Mutating a minibinder against an HTH cro/C1-type domain-containing protein

Target, an HTH cro/C1-type domain-containing protein from Streptosporangiaceae: MHTTTATTRPAIRLRRSQWDRRMNEKGLTTALARAEAIGVSRWTVGRIESGEMRPGEHFIAAVLLARPDMKFEELFEVVEESS

Starting binder: DDDEEEEDEDDDFFEKNLSDEEEKRAMMYLYKALMEVREAYREYIRSGESTGKLEAALRILERFYKRFYNKLRRRRRRRRRRRRRRRKKKKLKH

Co-folded model of the target and the binder:
Amino acid sequence: MHTTTATTRPAIRLRRSQWDRRMNEKGLTTALARAEAIGVSRWTVGRIESGEMRPGEHFIAAVLLARPDMKFEELFEVVEESS
Amino acid sequence: DDDEEEEDEDDDFFEKNLSDEEEKRAMMYLYKALMEVREAYREYIRSGESTGKLEAALRILERFYKRFYNKLRRRRRRRRRRRRRRRKKKKLKH
């Protein structure tokens, strides 16, 4: 019911379940703790976790800089979004 | 004009002052992400698996890398201009 147009665009989204699991393994259970660990604002982490904001180049770089043990494909995925 | 809009969409997100070293590391890890997806793409090609999502990821990450690089170039250019102005100010006071 949302849109009658079939046009979609690829976008990068956070893999929320994997993100939560990998952060929780390190004891980072709140958006504040996660934000402090990767050096971005708590509000940005919260918006990306909720899907209100798409991860951009700085968020991706900050995560991989703080967690070089993680791969891009573990934490992010490409989805098709309605436009 | 579209490039400027896309490059500035992170202003509220990235109000941090990055040092030159932090900028280089951020570029390195964004490049690393791009290389990881490229390697996965090559592997999927060799095995005959579907590559459509990996191709999309490559296009997006290449765009992100270019945006980040151009933003850092503009910041470095502005810093160099400010340093030159400070040096001229110091010289005039002698």

Every structure and binding effect here is a computed prediction, and none has been measured.

Problem: Val37, in the binder's first helix, rests against target Phe72. Is predicted binding preserved, improved or reduced following V37R?

Solution: Reduced, and the complex can no longer be modelled reliably. A long, charged arginine probably suits this aromatic neighbor less well than a nonpolar side chain does. The starting binder remains the parent sequence.

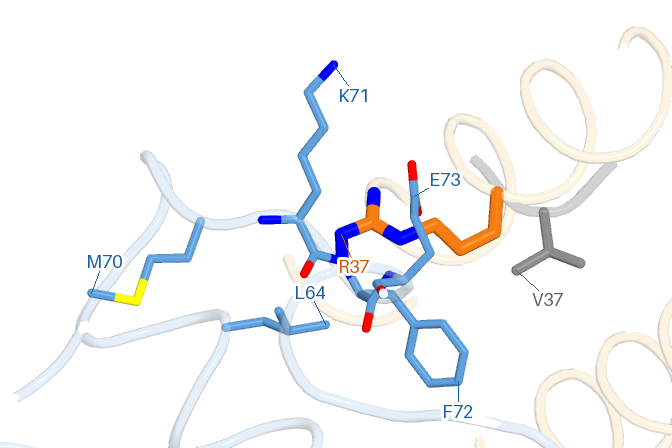
V37R near target Phe72 and Glu73, with the old side chain gray, the new one orange and target residues blue. Throughout, dashed lines are the polar contacts of just the one model drawn; some don't hold up in repeat predictions, and the text doesn't count them.

Problem: Can I order V37M, which replaces the same valine beside target Phe72, without worrying about losing binding?

Solution: Yes, binding is predicted to hold steady. Methionine keeps the Phe72 contact and reaches target Glu73, suggesting that extra length is tolerated in a flexible, nonpolar side chain. With no clear gain, Val37 stays.

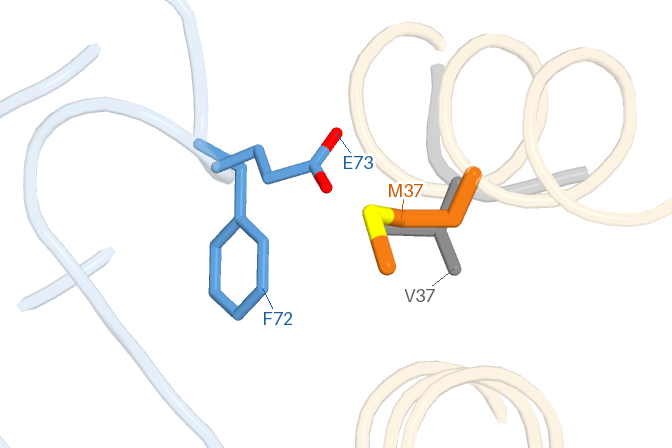
V37M with target Phe72 and Glu73.

Problem: Binder Ala33, a turn earlier in that helix, also touches target Phe72. Is my colleague right that A33F should bind more poorly than the parent sequence?

Solution: Yes, the prediction agrees, and the binder's placement becomes uncertain. A phenyl ring may not fit where a methyl group sat, so Ala33 stays.

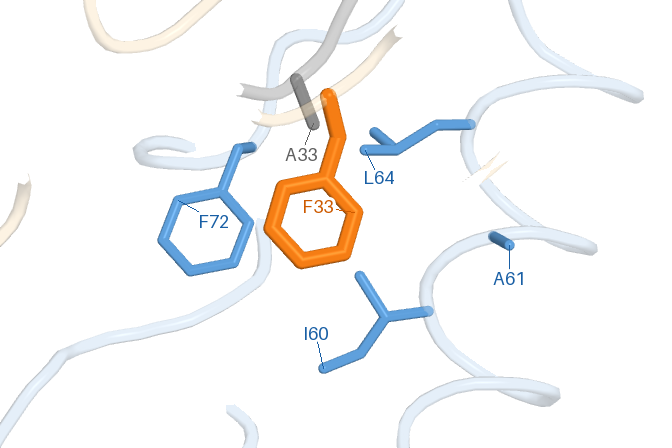
A33F among target Ile60, Ala61, Leu64 and Phe72.

Problem: Phe64, in the binder's second helix, lies against target Gly56, Glu57 and Ile60. What happens to predicted binding after F64E?

Solution: It is reduced, and no dependable arrangement emerges. Glutamate likely gives up nonpolar contact with Ile60 while bringing a negative charge close to Glu57. The mutation is dropped.

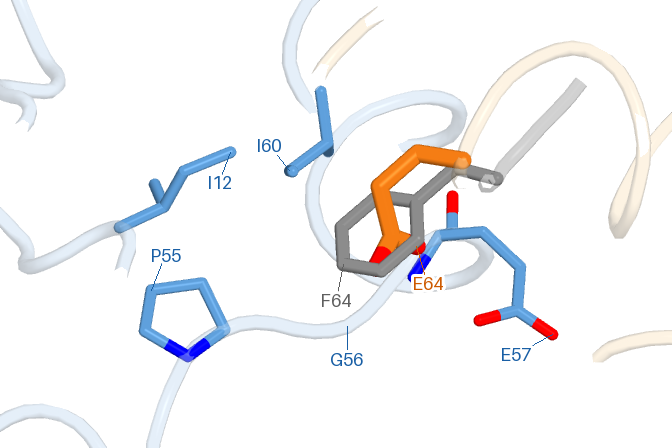
F64E with target Ile12, Gly56, Glu57 and Ile60.

Problem: Ala40, in the binder's first helix, only grazes target Glu73. Can I order A40T without risking binding?

Solution: Yes, binding is expected to improve. Threonine sits against Glu73 and hydrogen-bonds to it, and binder Val37 now touches Glu73 too. A small hydroxyl-bearing side chain seems well matched to this acidic residue. A40T joins the parent sequence.

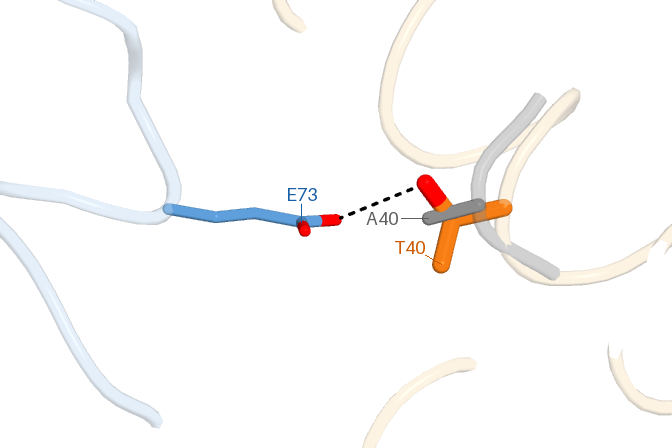
A40T beside target Glu73.

Problem: My colleague thinks F64H, which changes the binder ring lying on target Gly56, Glu57 and Ile60, weakens binding. Is that true?

Solution: Yes, predicted binding falls sharply, with no trustworthy model of the complex. Histidine is aromatic but smaller and more polar, and probably covers this surface poorly. Phe64 stays.

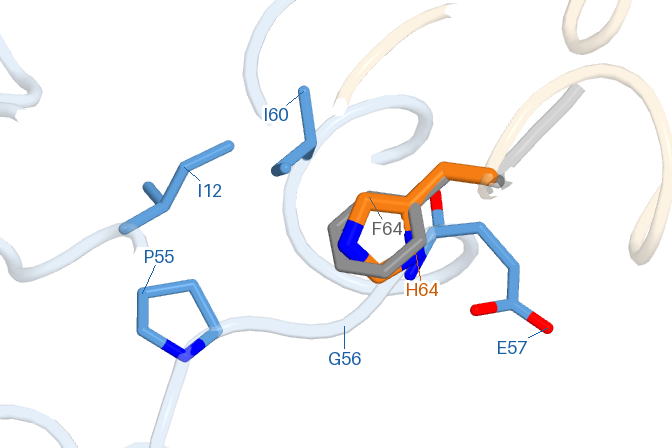
F64H with target Ile12, Gly56, Glu57 and Ile60.

Problem: Binder Phe13, in a loop, touches target His58. In the binder's first helix, Arg25 meets target Leu65, and Tyr29 meets Leu64, Leu65 and Pro68. Binder Arg82 has no lasting contact. Do F13K, R25Q, Y29A and R82H together preserve, improve or reduce binding?

Solution: They improve it in the prediction, and all four are carried forward. Gln25 and Ala29 touch target Leu65, while Lys13 and His82 have no consistent partner. Binder Leu30 gains target Ala61, binder Leu61 loses target Ile12, and binder Arg67 no longer nestles against target Glu57. Smaller side chains may let the first helix settle differently, but no single mutation can be credited.

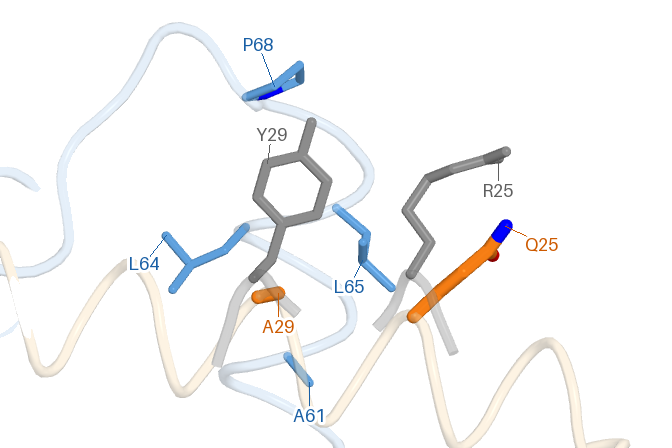
Y29A and R25Q near target Ala61, Leu64, Leu65 and Pro68.

Problem: Binder Glu36 brushes target Lys71, Phe72 and Glu73. In the binder's second helix, Leu61 contacts target Phe72, Phe68 contacts Glu57, His58 and Ala61, and Lys71 skims His58. Is it safe to order E36Q, L61F, F68Y and K71E together?

Solution: No, predicted binding drops steeply and the binder finds no reliable position. Crowding at 61 or a new negative charge near target Glu57 could contribute, but the effects cannot be separated. None is kept.

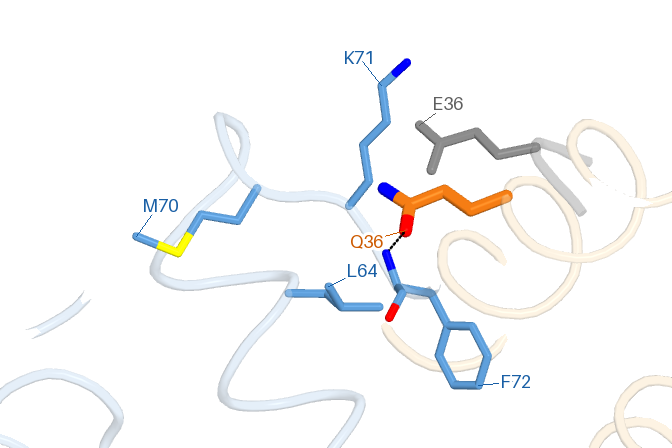
E36Q near target Leu64, Met70, Lys71 and Phe72.

Problem: In the updated parent sequence, Phe64 still covers target Gly56, Glu57 and Ile60. Is my colleague right to expect poorer binding from F64H in this background?

Solution: Yes, much poorer by prediction. Histidine holds on to Glu57 alone. Binder Leu61 regains target Ile12 and binder Lys71 forms a salt bridge with target Glu57, but these apparently cannot make up for leaving Gly56 and Ile60. The parent sequence is unchanged.

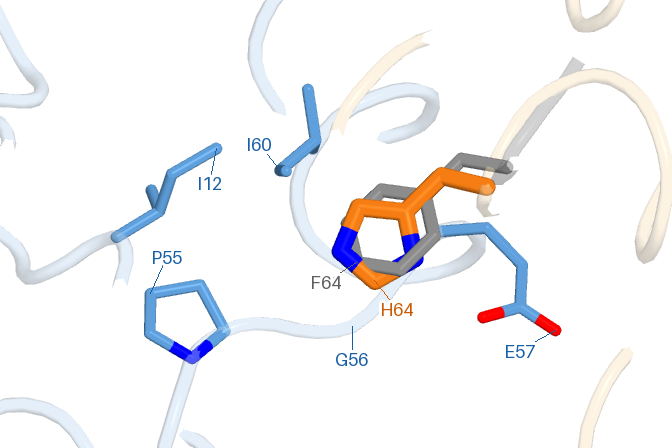
F64H among target Ile12, Gly56, Glu57 and Ile60.

Problem: Binder Ala26 lightly touches target Ala61 and Leu65, and binder Ala29 rests on Leu65. Binder Lys53 grazes target Val78, and binder Arg67 forms a salt bridge with target Glu57. How does binding respond to A26W, A29V, K53E and R67Q together?

Solution: It is greatly reduced in the prediction, so all are discarded. Trp26 spreads over target His58, Ala61, Ala62 and Leu65, and Val29 over Ala61, Leu64 and Leu65. Glu53 still grazes Val78. Gln67 loses the salt bridge, though binder Lys71 gains one to Glu57. Binder Phe64 reaches target Ile12, while binder Leu30 leaves target Ile60. The added bulk may displace the first helix, so broader contact need not mean a better fit.

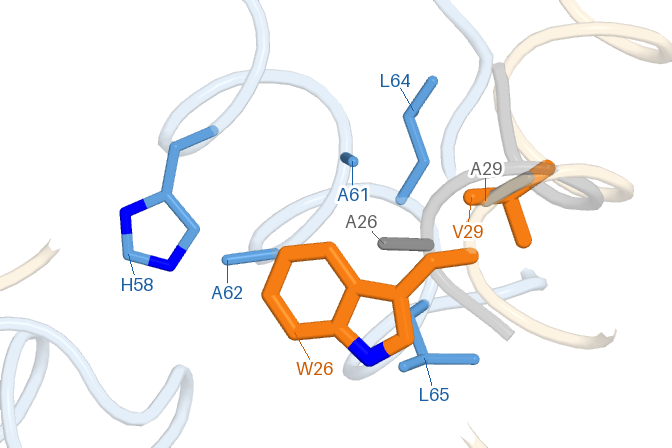
A26W and A29V with target His58, Ala61, Ala62, Leu64 and Leu65.

Problem: Along the binder's second helix, Ala56 meets target Pro10, and Ile60 meets target Ala11 and Ile12. Binder Phe64 covers target Gly56, Glu57 and Ile60, and binder Phe68 covers Glu57, His58 and Ala61. Can I order A56M, I60M, F64N and F68T together without losing binding?

Solution: No, a large loss is predicted, and the docking becomes unreliable. Trading both rings for small polar groups probably strips much of the nonpolar face, although the methionines may contribute. None is adopted.

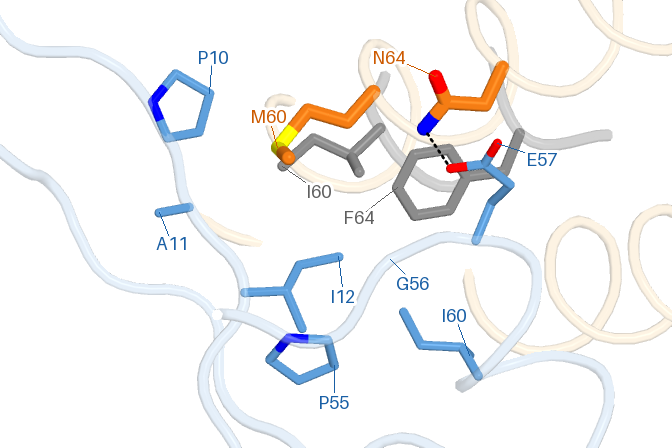
F64N and I60M near target Pro10, Ala11, Ile12, Gly56, Glu57 and Ile60.

Problem: Binder Leu18 skims target His58, binder Glu23 has no regular partner, and binder Ala57 brushes target Phe72 and Val78. Binder Phe64 lies on target Gly56, Glu57 and Ile60. Would you agree with my colleague that L18M, E23K, A57Q and F64M together bind more poorly?

Solution: Yes, predicted binding is far weaker, and the candidate is set aside. Met64 keeps the ring's partners and adds target Ile12, Gln57 presses on Phe72 and Val78, and Met18 and Lys23 make no lasting contact. Binder Asp11 and Glu15 reach target His58, with Asp11 close to the like-charged target Glu57. These contacts do not clearly explain the loss.

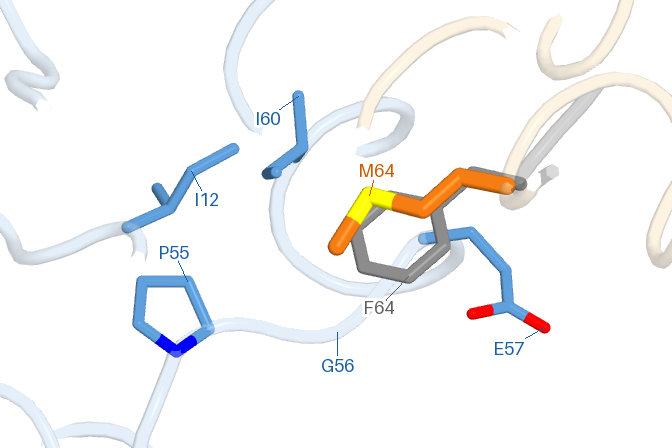
F64M with target Ile12, Gly56, Glu57 and Ile60.

Problem: Binder Leu61 sits against target Phe72. Is binding preserved, improved or reduced following L61A?

Solution: Predicted binding is severely reduced, and the complex cannot be placed with confidence. Alanine likely leaves a gap beside Phe72 and may also loosen the binder's own helices. Leu61 stays.

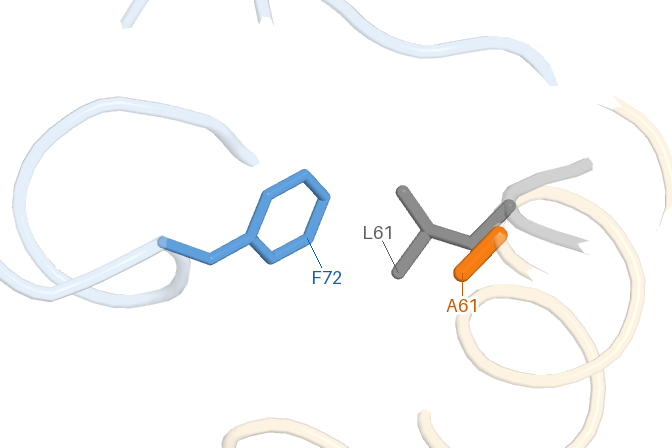
L61A beside target Phe72.

Problem: Binder Phe68 leans on target Glu57, His58 and Ala61. Can I order F68W without worrying about binding?

Solution: Yes, binding is predicted to improve. Tryptophan keeps the same partners, and its broader ring probably covers them more fully. Binder Leu61 regains target Ile12, and binder Leu30 trades target Ala61 for Glu57. F68W enters the parent sequence.

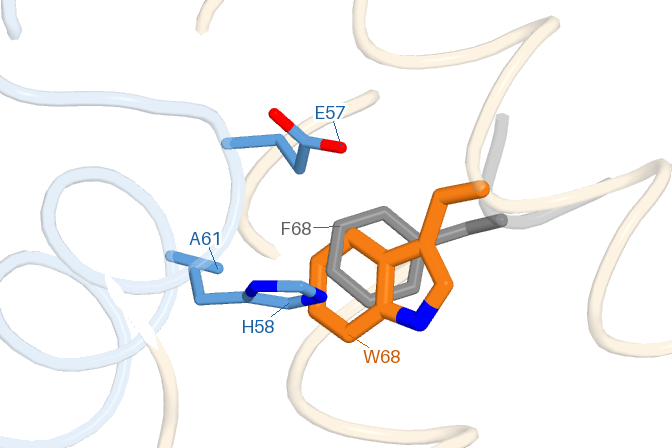
F68W with target Glu57, His58 and Ala61.

Problem: With Trp68 in place, binder Phe64 still contacts target Gly56, Glu57 and Ile60. Is it true, as my colleague thinks, that F64H binds more poorly than this parent sequence?

Solution: Yes, predicted binding declines, though less steeply than in the earlier backgrounds. Histidine touches and hydrogen-bonds to Glu57 but lets go of Gly56 and Ile60. The polar bond seems not to repay that lost coverage, so Phe64 stays.

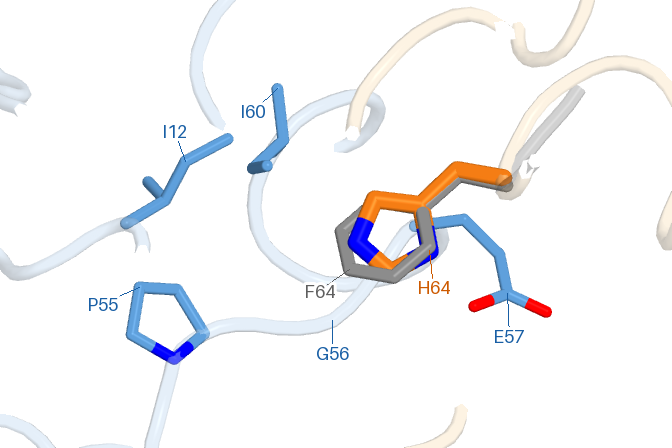
F64H near target Ile12, Gly56, Glu57 and Ile60.

Problem: In the binder's loop, Lys13 brushes target Val40, Ser41, Thr44 and His58, and Phe14 rests on His58 and Ala62. Binder Ala29 meets target Leu64 and Leu65, and binder Leu61 meets target Ile12 and Phe72. What do K13Q, F14I, A29V and L61I together do to binding?

Solution: They are predicted to reduce it greatly, leaving no credible bound arrangement. Valine and isoleucine branch near the backbone and may fit these helical sites badly, and the ring at 14 is lost too. The cause is not isolated, and none is kept.

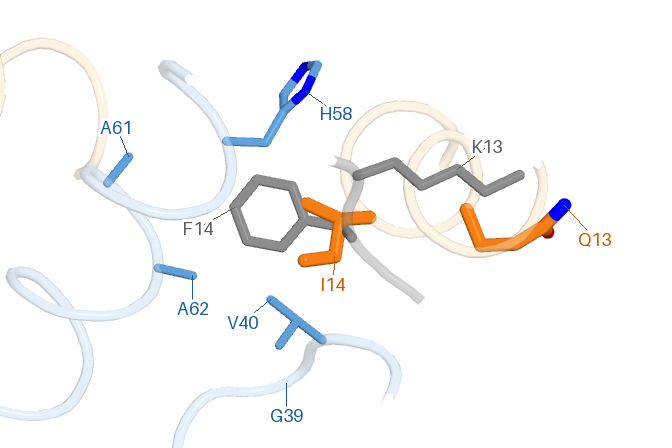
F14I and K13Q near target Gly39, Val40, His58, Ala61 and Ala62.

Problem: His94, at the binder's C-terminus, makes no sustained target contact. Can I order H94Q without losing binding?

Solution: Yes, binding is expected to stay about the same. Glutamine likewise stays clear of the target. A hydrogen bond appears between binder Asp12 and target His58, but is hard to attribute to so distant a mutation. The parent sequence keeps His94.

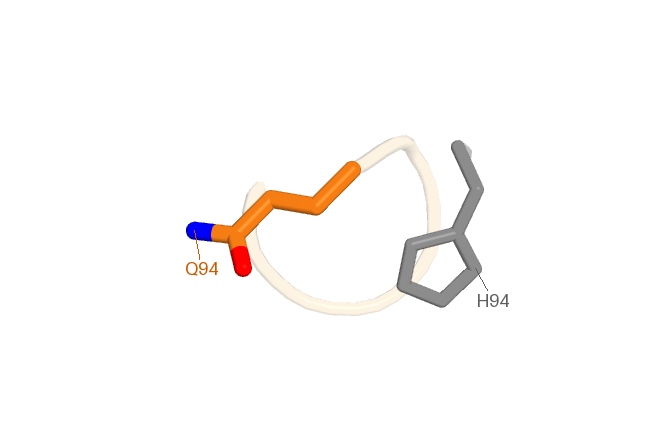
H94Q, with no target residue close enough to be drawn.

The best design overall carries F13K, R25Q, Y29A, A40T, F68W and R82H. Its interface is modelled with confidence, and its predicted binding is far better than that of the starting binder.

Final binder: DDDEEEEDEDDDKFEKNLSDEEEKQAMMALYKALMEVRETYREYIRSGESTGKLEAALRILERFYKRWYNKLRRRRRRRRRHRRRRRKKKKLKH

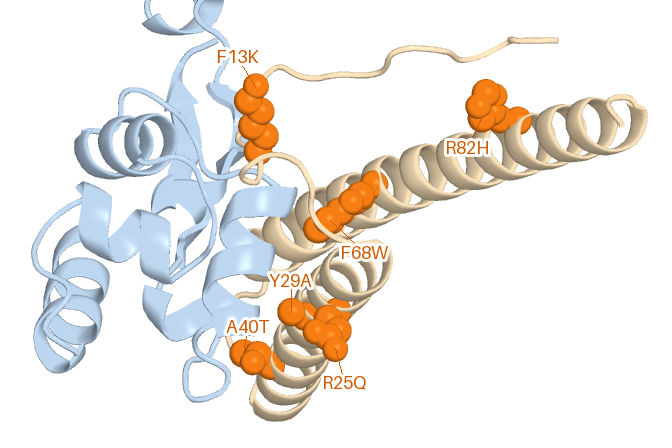
The final complex, with the target pale blue, the binder pale orange and side chains that differ from the start as orange spheres.

The predictions favor a nonpolar face on the binder's second helix. Phenylalanine suits position 64, over target Gly56, Glu57 and Ile60, and tryptophan suits 68, over Glu57, His58 and Ala61. Binder Leu61 bridges target Ile12 and Phe72, while binder Ala56 and Ile60 line the target strand from Pro10 to Ile12.

On the first helix, they favor alanine at 33, valine or methionine at 37 beside target Phe72, and threonine at 40 to hydrogen-bond with target Glu73. Binder Gln25 and Ala29 against target Leu65 are supported only as part of a group. The final model also keeps binder Arg67 paired with target Glu57, binder Phe14 against target His58 and Ala62, and binder Asp12 hydrogen-bonded to the target backbone at Gly56, His58 and Phe59, though none was tested alone.

The predictions argue against glutamate or histidine at binder position 64, alanine at 61, phenylalanine at 33 and arginine at 37. Added bulk at 26 and 29 also calls for caution, although it was tried only alongside other mutations.